# Reading a minibinder's interface with ribosome-recycling factor

The target is ribosome-recycling factor from Streptomyces, a protein that helps dismantle ribosomes after translation.

Target sequence: MPTMEDAKKDFAAKLETISGALRSDLQNIFDGRARPGLLEGLEVDTGGTSTPLGQLAVVSLVDMTTLRVQLWDSGHVDAIHQAIRSAKFGLVPEGGGGNARVAVPQLTHDQRTQADKRAWTCGEEARVRVRNALGDALKAAAGEEAAELRSLAEQCNEQITRLVRDKQRALQP

The site spans the target's strand residues V58 to D63, R68 and Q70, with loops carrying R35, M64 and W72, and helical P36 and E40 nearby. The binder has 77 residues and meets this surface with two helices.

Starting binder: SEEEFRQALIQEVKEKFADAMAKATAELEKLKAELKDARGRGAPDAEIRDIERKIANVEQILKDKAETEARILKELQ

A model of the two together, with the target as the first chain:
């Protein structure tokens, strides 16, 4: 039979799953910021093998809108440049050889508005999941136990608020 | 607040460069181990020079990242 400590542990784990999924969903919303992760996951053809760009090069900032890709070995220059050009964001590597700059395009007003709405929607979906998980957990709880579960849910909702707010702030020019 | 956003941005820059520097340092250590092994085996001069070239490249990457981080952080201050 699970104890109340086990039940609180299970609920907290559900909340972590919800917040983790929200973080992932928000990261998938393109916000026009120069983030190394934008490039690190691109698949590069290295002689018939697909290798993530982040294993062949280090990606870092030049400034807030421009990334730098520096290859460990110049033998993959053409493959890395092709992978960047093939990415869905219209990216163009500039500069020679194994030390390229990649300017991240600015979002239009309509794109920013759509991304902002998407971020808000992701947050509201997460809040629904928190509310449903709390409702299930409360079925077996009373008194102080119920108060503790409600407190955990409120902490998660505050985190949801912060995650969405930070994403929406990142979308502003 | 604007100050909260600026501090978060400064922290993000520090973390991203720390991560990039750690990756470059790990690559440098790997190459140094390869160079030591190749020298111990009596490897051909071409192999030795190739590894040395790669080491020089990673050392330049480390220097560039240190300089770039310093510039960006100064601009955010």
């Amino acid at each position: 039979m699970p104890t109340m400590e086990d039940a609180k542990k299970d609920f907290a784990a559900k909340l972590e799953t919800i917040s983790g999924a929200l973080r992932s969903d928000l990261q998938n919303i393109f916000d026009g910021r120069a983030r190394p992760g934008l490039l690190e996951g691109l698949e590069v053809d290295t002689g018939g093998t697909s290798t993530p760009l982040g294993q062949l090069a280090v990606v870092s900032l030049v400034d807030m809108t421009t990334l730098r890709v520096q290859l460990w070995d110049s033998g993959h220059v053409d493959a890395i440049h092709q992978a960047i050009r093939s990415a869905k964001f219209g990216l163009v590597p500039e500069g020679g050889g194994g030390n390229a700059r990649v300017a991240v395009p600015q979002l239009t007003h309509d794109q920013r508005t759509q991304a902002d709405k998407r971020a808000w929607t992701c947050g509201e979906e997460a809040r629904v999941r928190v509310r449903n998980a709390l409702g299930d957990a409360l079925k077996a709880a009373a008194g102080e136990e119920a108060a503790e579960l409600r407190s955990l849910a409120e902490q998660c909702n505050e985190q949801i608020t912060r995650l969405v707010r930070d994403k929406q702030r990142a979308l502003q020019p | 607040s604007e100050e909260e956003f600026r501090q978060a941005l400064i922290q993000e820059v520090k973390e991203k460069f720390a991560d990039a520097m750690a990756k470059a340092t790990a690559e440098l250590e790997k190459l140094k181990a390869e160079l030591k092994d190749a020298r111990g085996r009596g490897a051909p001069d071409a192999e030795i020079r190739d590894i040395e070239r790669k080491i020089a490249n990673v050392e330049q990457i480390l220097k560039d990242k240190a300089e770039t981080e310093a510039r960006i952080l100064k601009e955010l201050q």

All structures and binding effects here are computed, and would need experiments to confirm them. Every mutation is in the binder, and each variant is compared with the working design, the best found up to that point.

## E12→I, E27→L and N57→F

Would these three hydrophobic replacements compromise the binder's hold? Yes, the hold is predicted to weaken. Binder E12 had paired with target R35, E27 had rested on target W72, and N57 had hydrogen-bonded to the backbone of target L71 and W72. The new side chains cannot make those polar bonds, but the variant has no reliable pose, so the cause is uncertain.

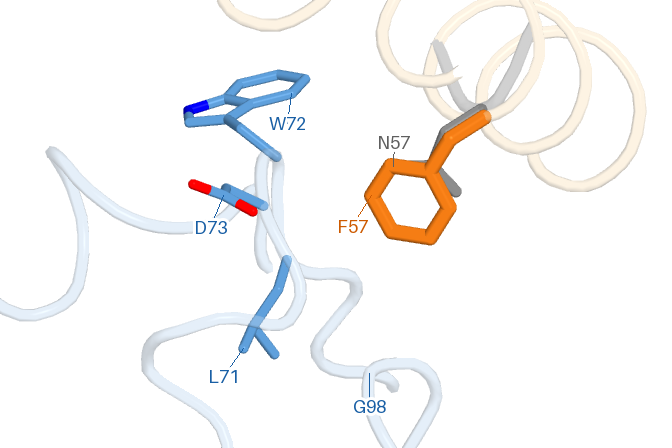
N57→F, laid onto the earlier design's pose near target L71, W72, D73 and G98, with the old side chain gray, the new one orange and target residues blue. Throughout, dashed lines are the polar contacts of just the one model drawn; the discussion ignores those that don't recur across predictions.

## F17→R, E27→T and N57→R

What does this set do to the interaction? It tightens it, by prediction, and becomes the working design. As the pose shifts, binder R57 keeps the bond to target L71's backbone and reaches target G98 and N99. Binder positions 17 and 27 lose their steady contacts. Arginine's long reach plausibly helps at 57, though no mutation is tested alone.

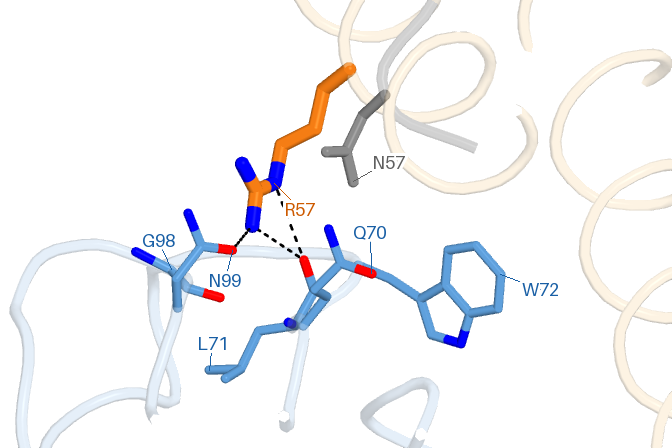
N57→R with target Q70, L71, W72, G98 and N99.

## S1→Y

Does S1→Y make the binder less effective? No, it is predicted to be about equally effective, and S1 stays. Serine only grazed target R169, whereas tyrosine lies against target R169 and Q172 and bonds to the nearby backbone. Extra contacts at a chain end need not bring a gain.

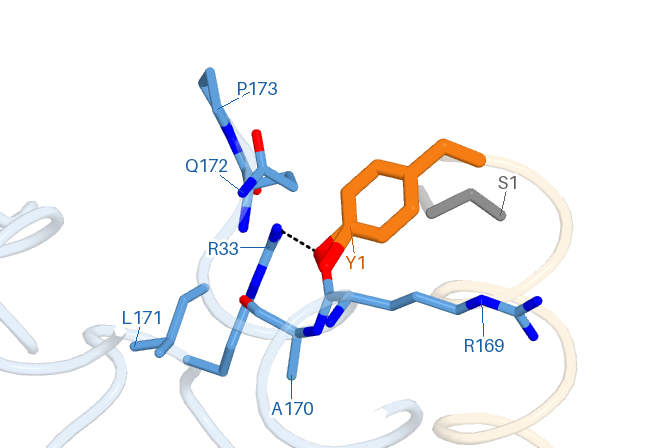
S1→Y with target R33 and R169 to P173.

## T25→V

Would T25→V compromise the hold? Unlikely; the predicted hold stays about the same, and T25 remains. Neither side chain steadily touches the target, which probably explains the indifference.

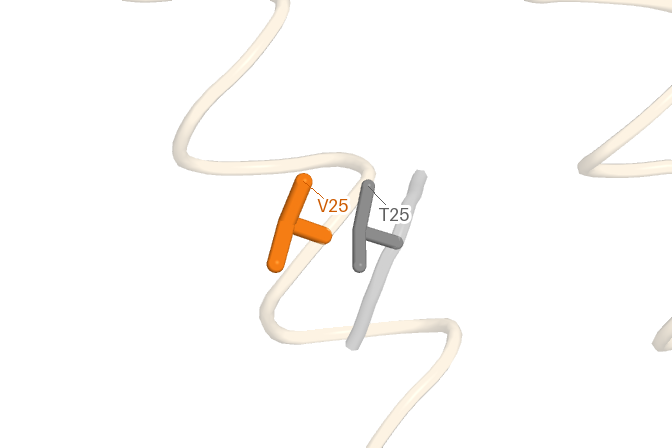
T25→V, with no target residue near enough to draw.

## K23→R

What does K23→R do to the interaction? It greatly tightens the modelled interaction and joins the working design. Lysine bonded to target G54's backbone. Arginine keeps that bond, packs against G54 and adds a salt bridge to target E40, perhaps because its broad guanidinium group can serve two partners. Binder V13, T27 and K54 also gain contacts, so the benefit may be spread across the interface.

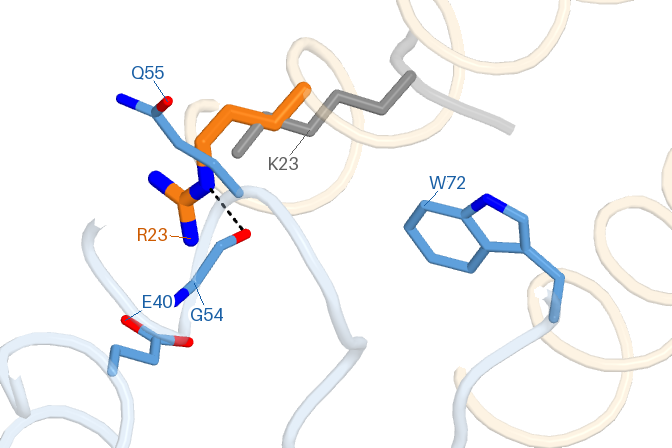
K23→R with target E40, G54, Q55 and W72.

## L9→G, K65→L and R71→Y

Do these mutations make the binder less effective? Yes, far less in the prediction, so they are dropped. Glycine gives up binder L9's packing on target R35, L61 and M64. Binder L65 still touches target V58, but the backbone bonds from binder K65 to target V59 and binder R71 to target V62 disappear. The losses cannot be weighed separately.

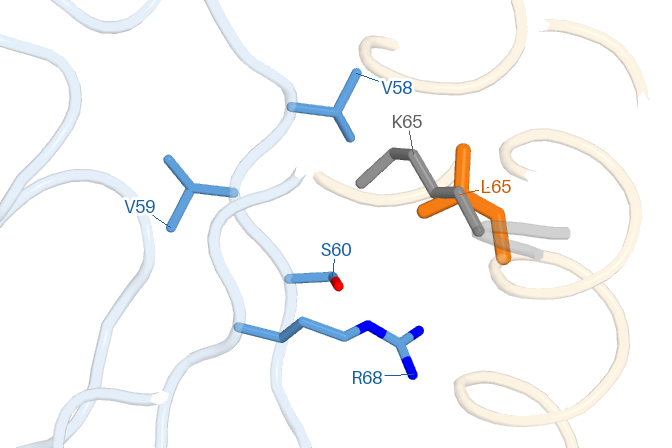
K65→L with target V58, V59, S60 and R68.

## L9→Y, E12→S and I61→F

Would this trio compromise the hold? Yes, the predicted hold suffers severely, and no dependable pose emerges. Binder L9 had covered target R35, L61 and M64, E12 had paired with target R35, and I61 had nestled among target V58, Q70, L71 and W72. Larger rings may fit poorly, and serine cannot form the salt bridge.

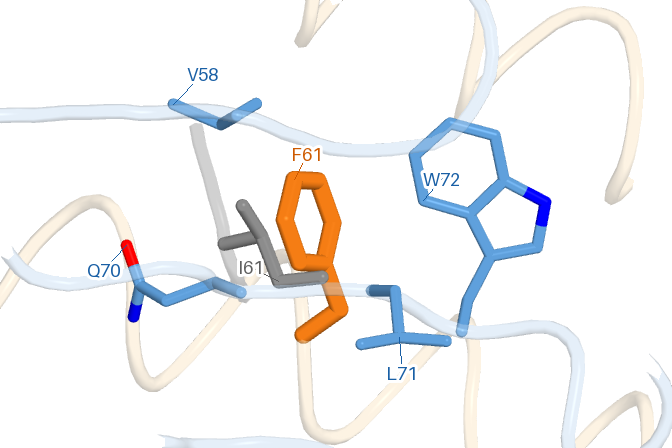
I61→F with target V58, Q70, L71 and W72.

## L9→T, K65→R and L76→M

What do these do to the interaction? They loosen it greatly in the model and are discarded. Binder T9 loses leucine's contacts, and R65 touches target V58 without bonding to target V59. Binder M76 meets target M64 as leucine did. Binder D64 also loses its bonds to target R68 and Q70, suggesting a wider disturbance.

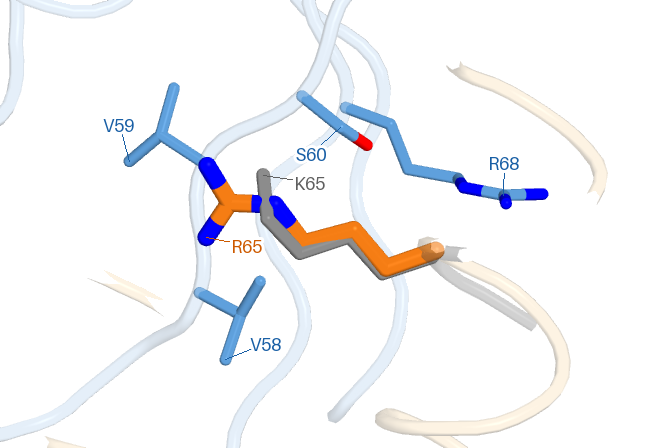
K65→R with target V58, V59, S60 and R68.

## K16→M, R17→F and K65→L

Does this combination make the binder less effective? No, it is predicted to be more effective, and all three mutations enter the working design. Binder K16 had touched target G37; in a shifted pose, M16 lies across target R35, P36 and L61. The restored binder F17 meets target L61, which R17 did not. Covering this greasy patch may be what helps.

Binder L65 keeps the contact with target V58 while giving up lysine's backbone bond. It also appeared in a much poorer variant, a reminder that a group's outcome is no verdict on each member.

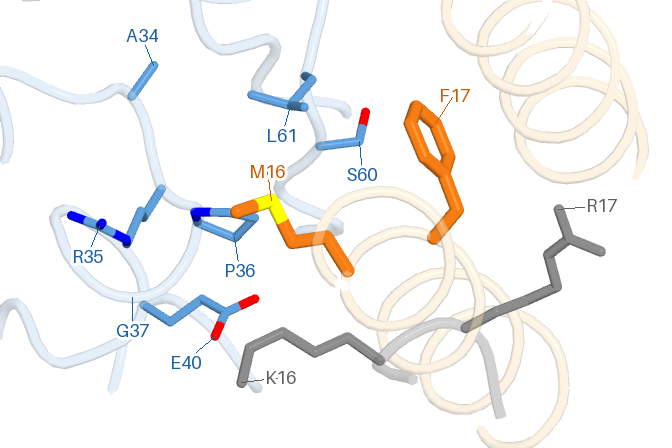
K16→M and R17→F with target A34 to G37, E40, S60 and L61.

## E2→Q, A20→E and L65→P

Would these compromise the hold? Yes, the computed hold weakens sharply, so they are set aside. Binder Q2 merely brushes target R169, while E20 brings a charge against target V58 and S60, which alanine hardly touched. Binder P65 loses contact with target V58, and proline, lacking a backbone NH, may disrupt the second helix.

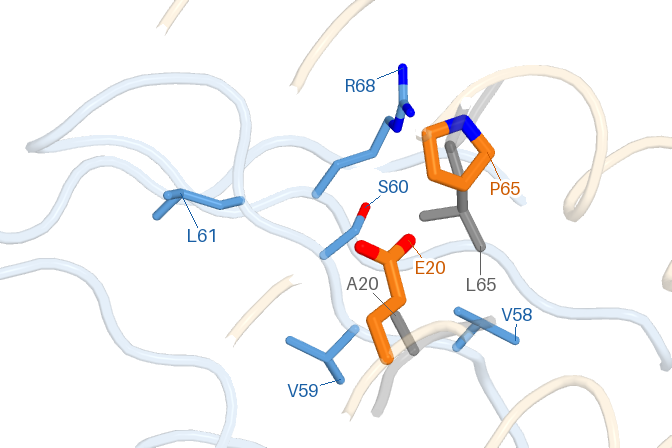
A20→E and L65→P with target V58 to L61 and R68.

## R23→N

What does R23→N do to the interaction? Nothing notable is predicted, and R23 stays. Asparagine trades the salt bridge with target E40 for bonds to the backbone of target G54 and A57. Despite arginine's earlier advantage over lysine, that bridge appears replaceable in this design.

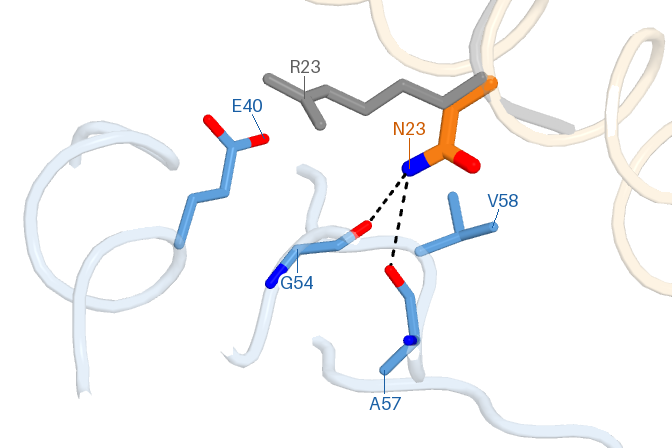
R23→N with target E40, G54, A57 and V58.

## L9→E, A20→F and A24→V

Do these make the binder less effective? Yes, predicted binding falls, and they are not kept. Binder E9 leaves target M64. Binder F20 gains packing on target P36 and S60, and V24 on target V58, where the alanines made only faint contact. Yet binder I61 and L65 lose target V58, so the added bulk may displace useful neighbors.

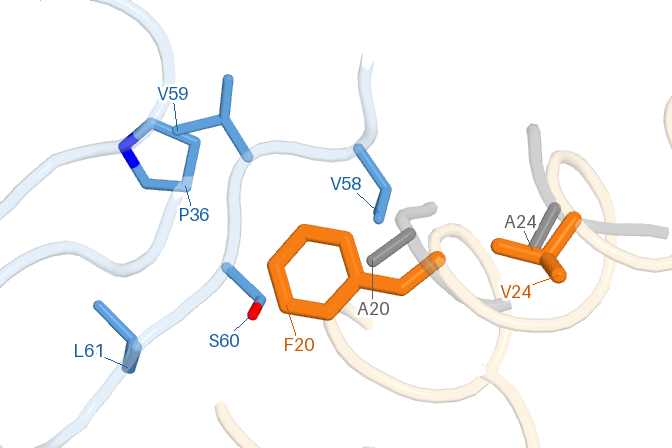
A20→F and A24→V with target P36 and V58 to L61.

## D64→H

Would D64→H compromise the hold? Unlikely; the modelled hold is about the same, and D64 remains. Histidine keeps the hydrogen bond to target Q70 and leans on target R68, while binder T68 loses its contacts. A negative charge seems unnecessary here.

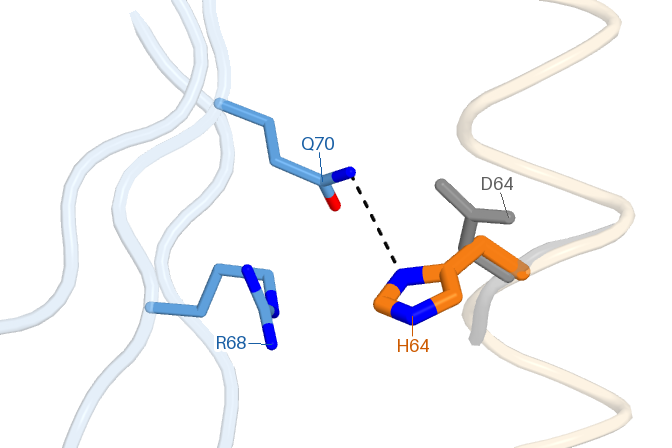
D64→H with target R68 and Q70.

## I61→R

What does I61→R do to the interaction? It drastically loosens the predicted interaction, leaving no trustworthy pose. Isoleucine had packed on target V58 and Q70. This mutation comes alone, so the loss is its own: a long, charged side chain probably fits badly in that snug space.

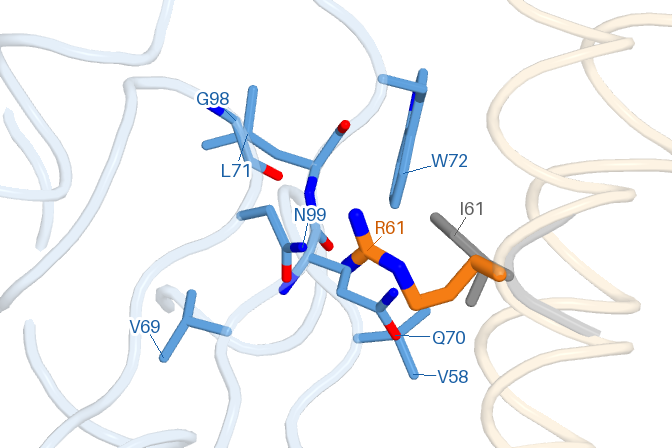
I61→R, laid onto the earlier design's pose near target V58, V69 to W72, G98 and N99.

## F17→L, V58→F and R71→N

Do these make the binder less effective? Yes, far less by prediction, so none is retained. At binder position 58, phenylalanine keeps target W72 and adds target V58. However, binder L17 scarcely reaches target L61, and N71 loses the bond to target V62's backbone. Both may be too short for the job.

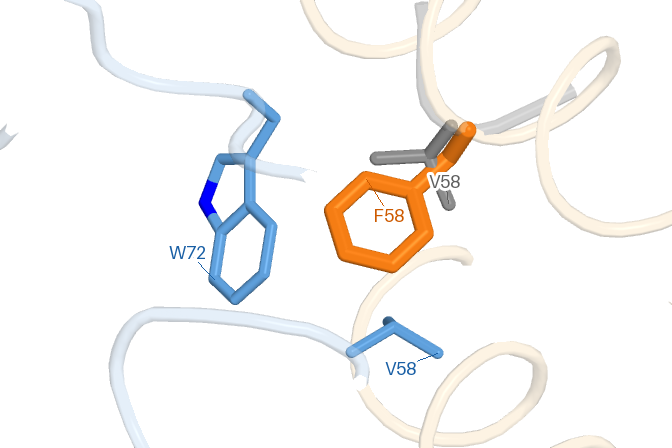
Binder V58→F with target V58 and W72.

## L9→F, M16→F and L65→M

Would these hydrophobic swaps compromise the hold? Yes, a large loss is predicted, and the working design stands. Binder F9 still touches target M64, F16 adds target S60 and L67, and M65 adds target S60. Binder T68 loses its bond to target R68, but the contacts do not explain so large a drop.

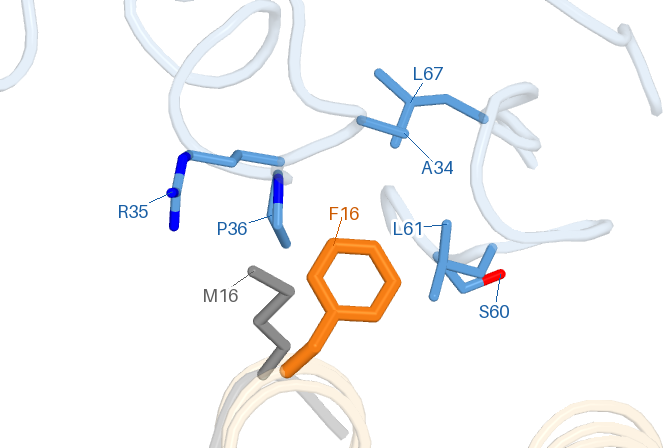
M16→F with target A34 to P36, S60, L61 and L67.

## R23→L, T27→W and L31→R

What does this set do to the interaction? Little changes in the prediction, and it is not adopted. Binder L23 leaves target E40 for target W72, which binder W27 touches as threonine did. Binder R31 loses leucine's faint contact there, and binder K54 lets go of target W72 and D73. New packing may offset the lost salt bridges.

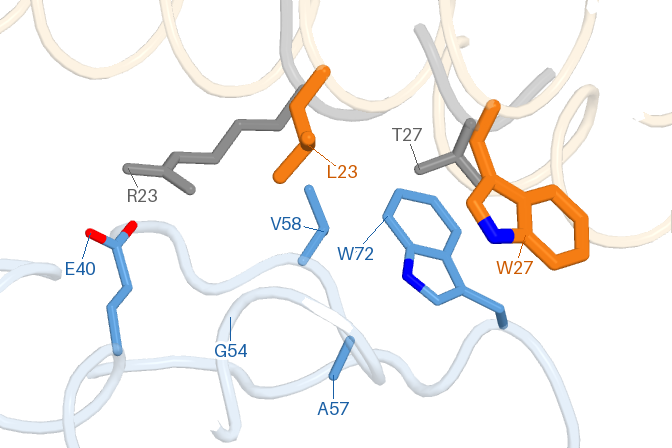
R23→L and T27→W with target E40, G54, A57, V58 and W72.

## What this target wants

The best design carries K16→M, K23→R, E27→T, N57→R and K65→L, with F17 restored. Its modelled interface is confident, and it is predicted to bind far better than the start.

Final binder: SEEEFRQALIQEVKEMFADAMARATATLEKLKAELKDARGRGAPDAEIRDIERKIARVEQILKDLAETEARILKELQ

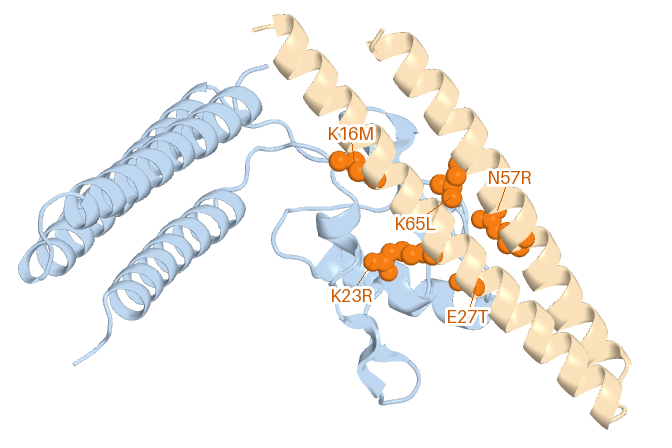
The final complex, with the target pale blue, the binder pale orange and side chains that differ from the start as orange spheres.

The predictions favor a closely fitted hydrophobic center. Binder L9 and V13 cover target M64, M16 and F17 cover target L61, and I61 and L65 cover target V58. Binder T27 and V58 rest against target W72.

Around that center, they favor long polar side chains. Binder R57 and R71 reach the target's backbone, E12 pairs with target R33 and R35, and K54 pairs with target D73. At binder position 23, arginine clearly beats lysine, although asparagine later does about as well. Position 64 can bond to target Q70 through aspartate or histidine.

The clearest thing to avoid is arginine at binder position 61. Every variant that replaces binder L9 or R71, or enlarges A20, is also predicted to bind worse, though always alongside other mutations. Proline within a binding helix is suspect, and extra bulk or extra contacts alone promise no gain.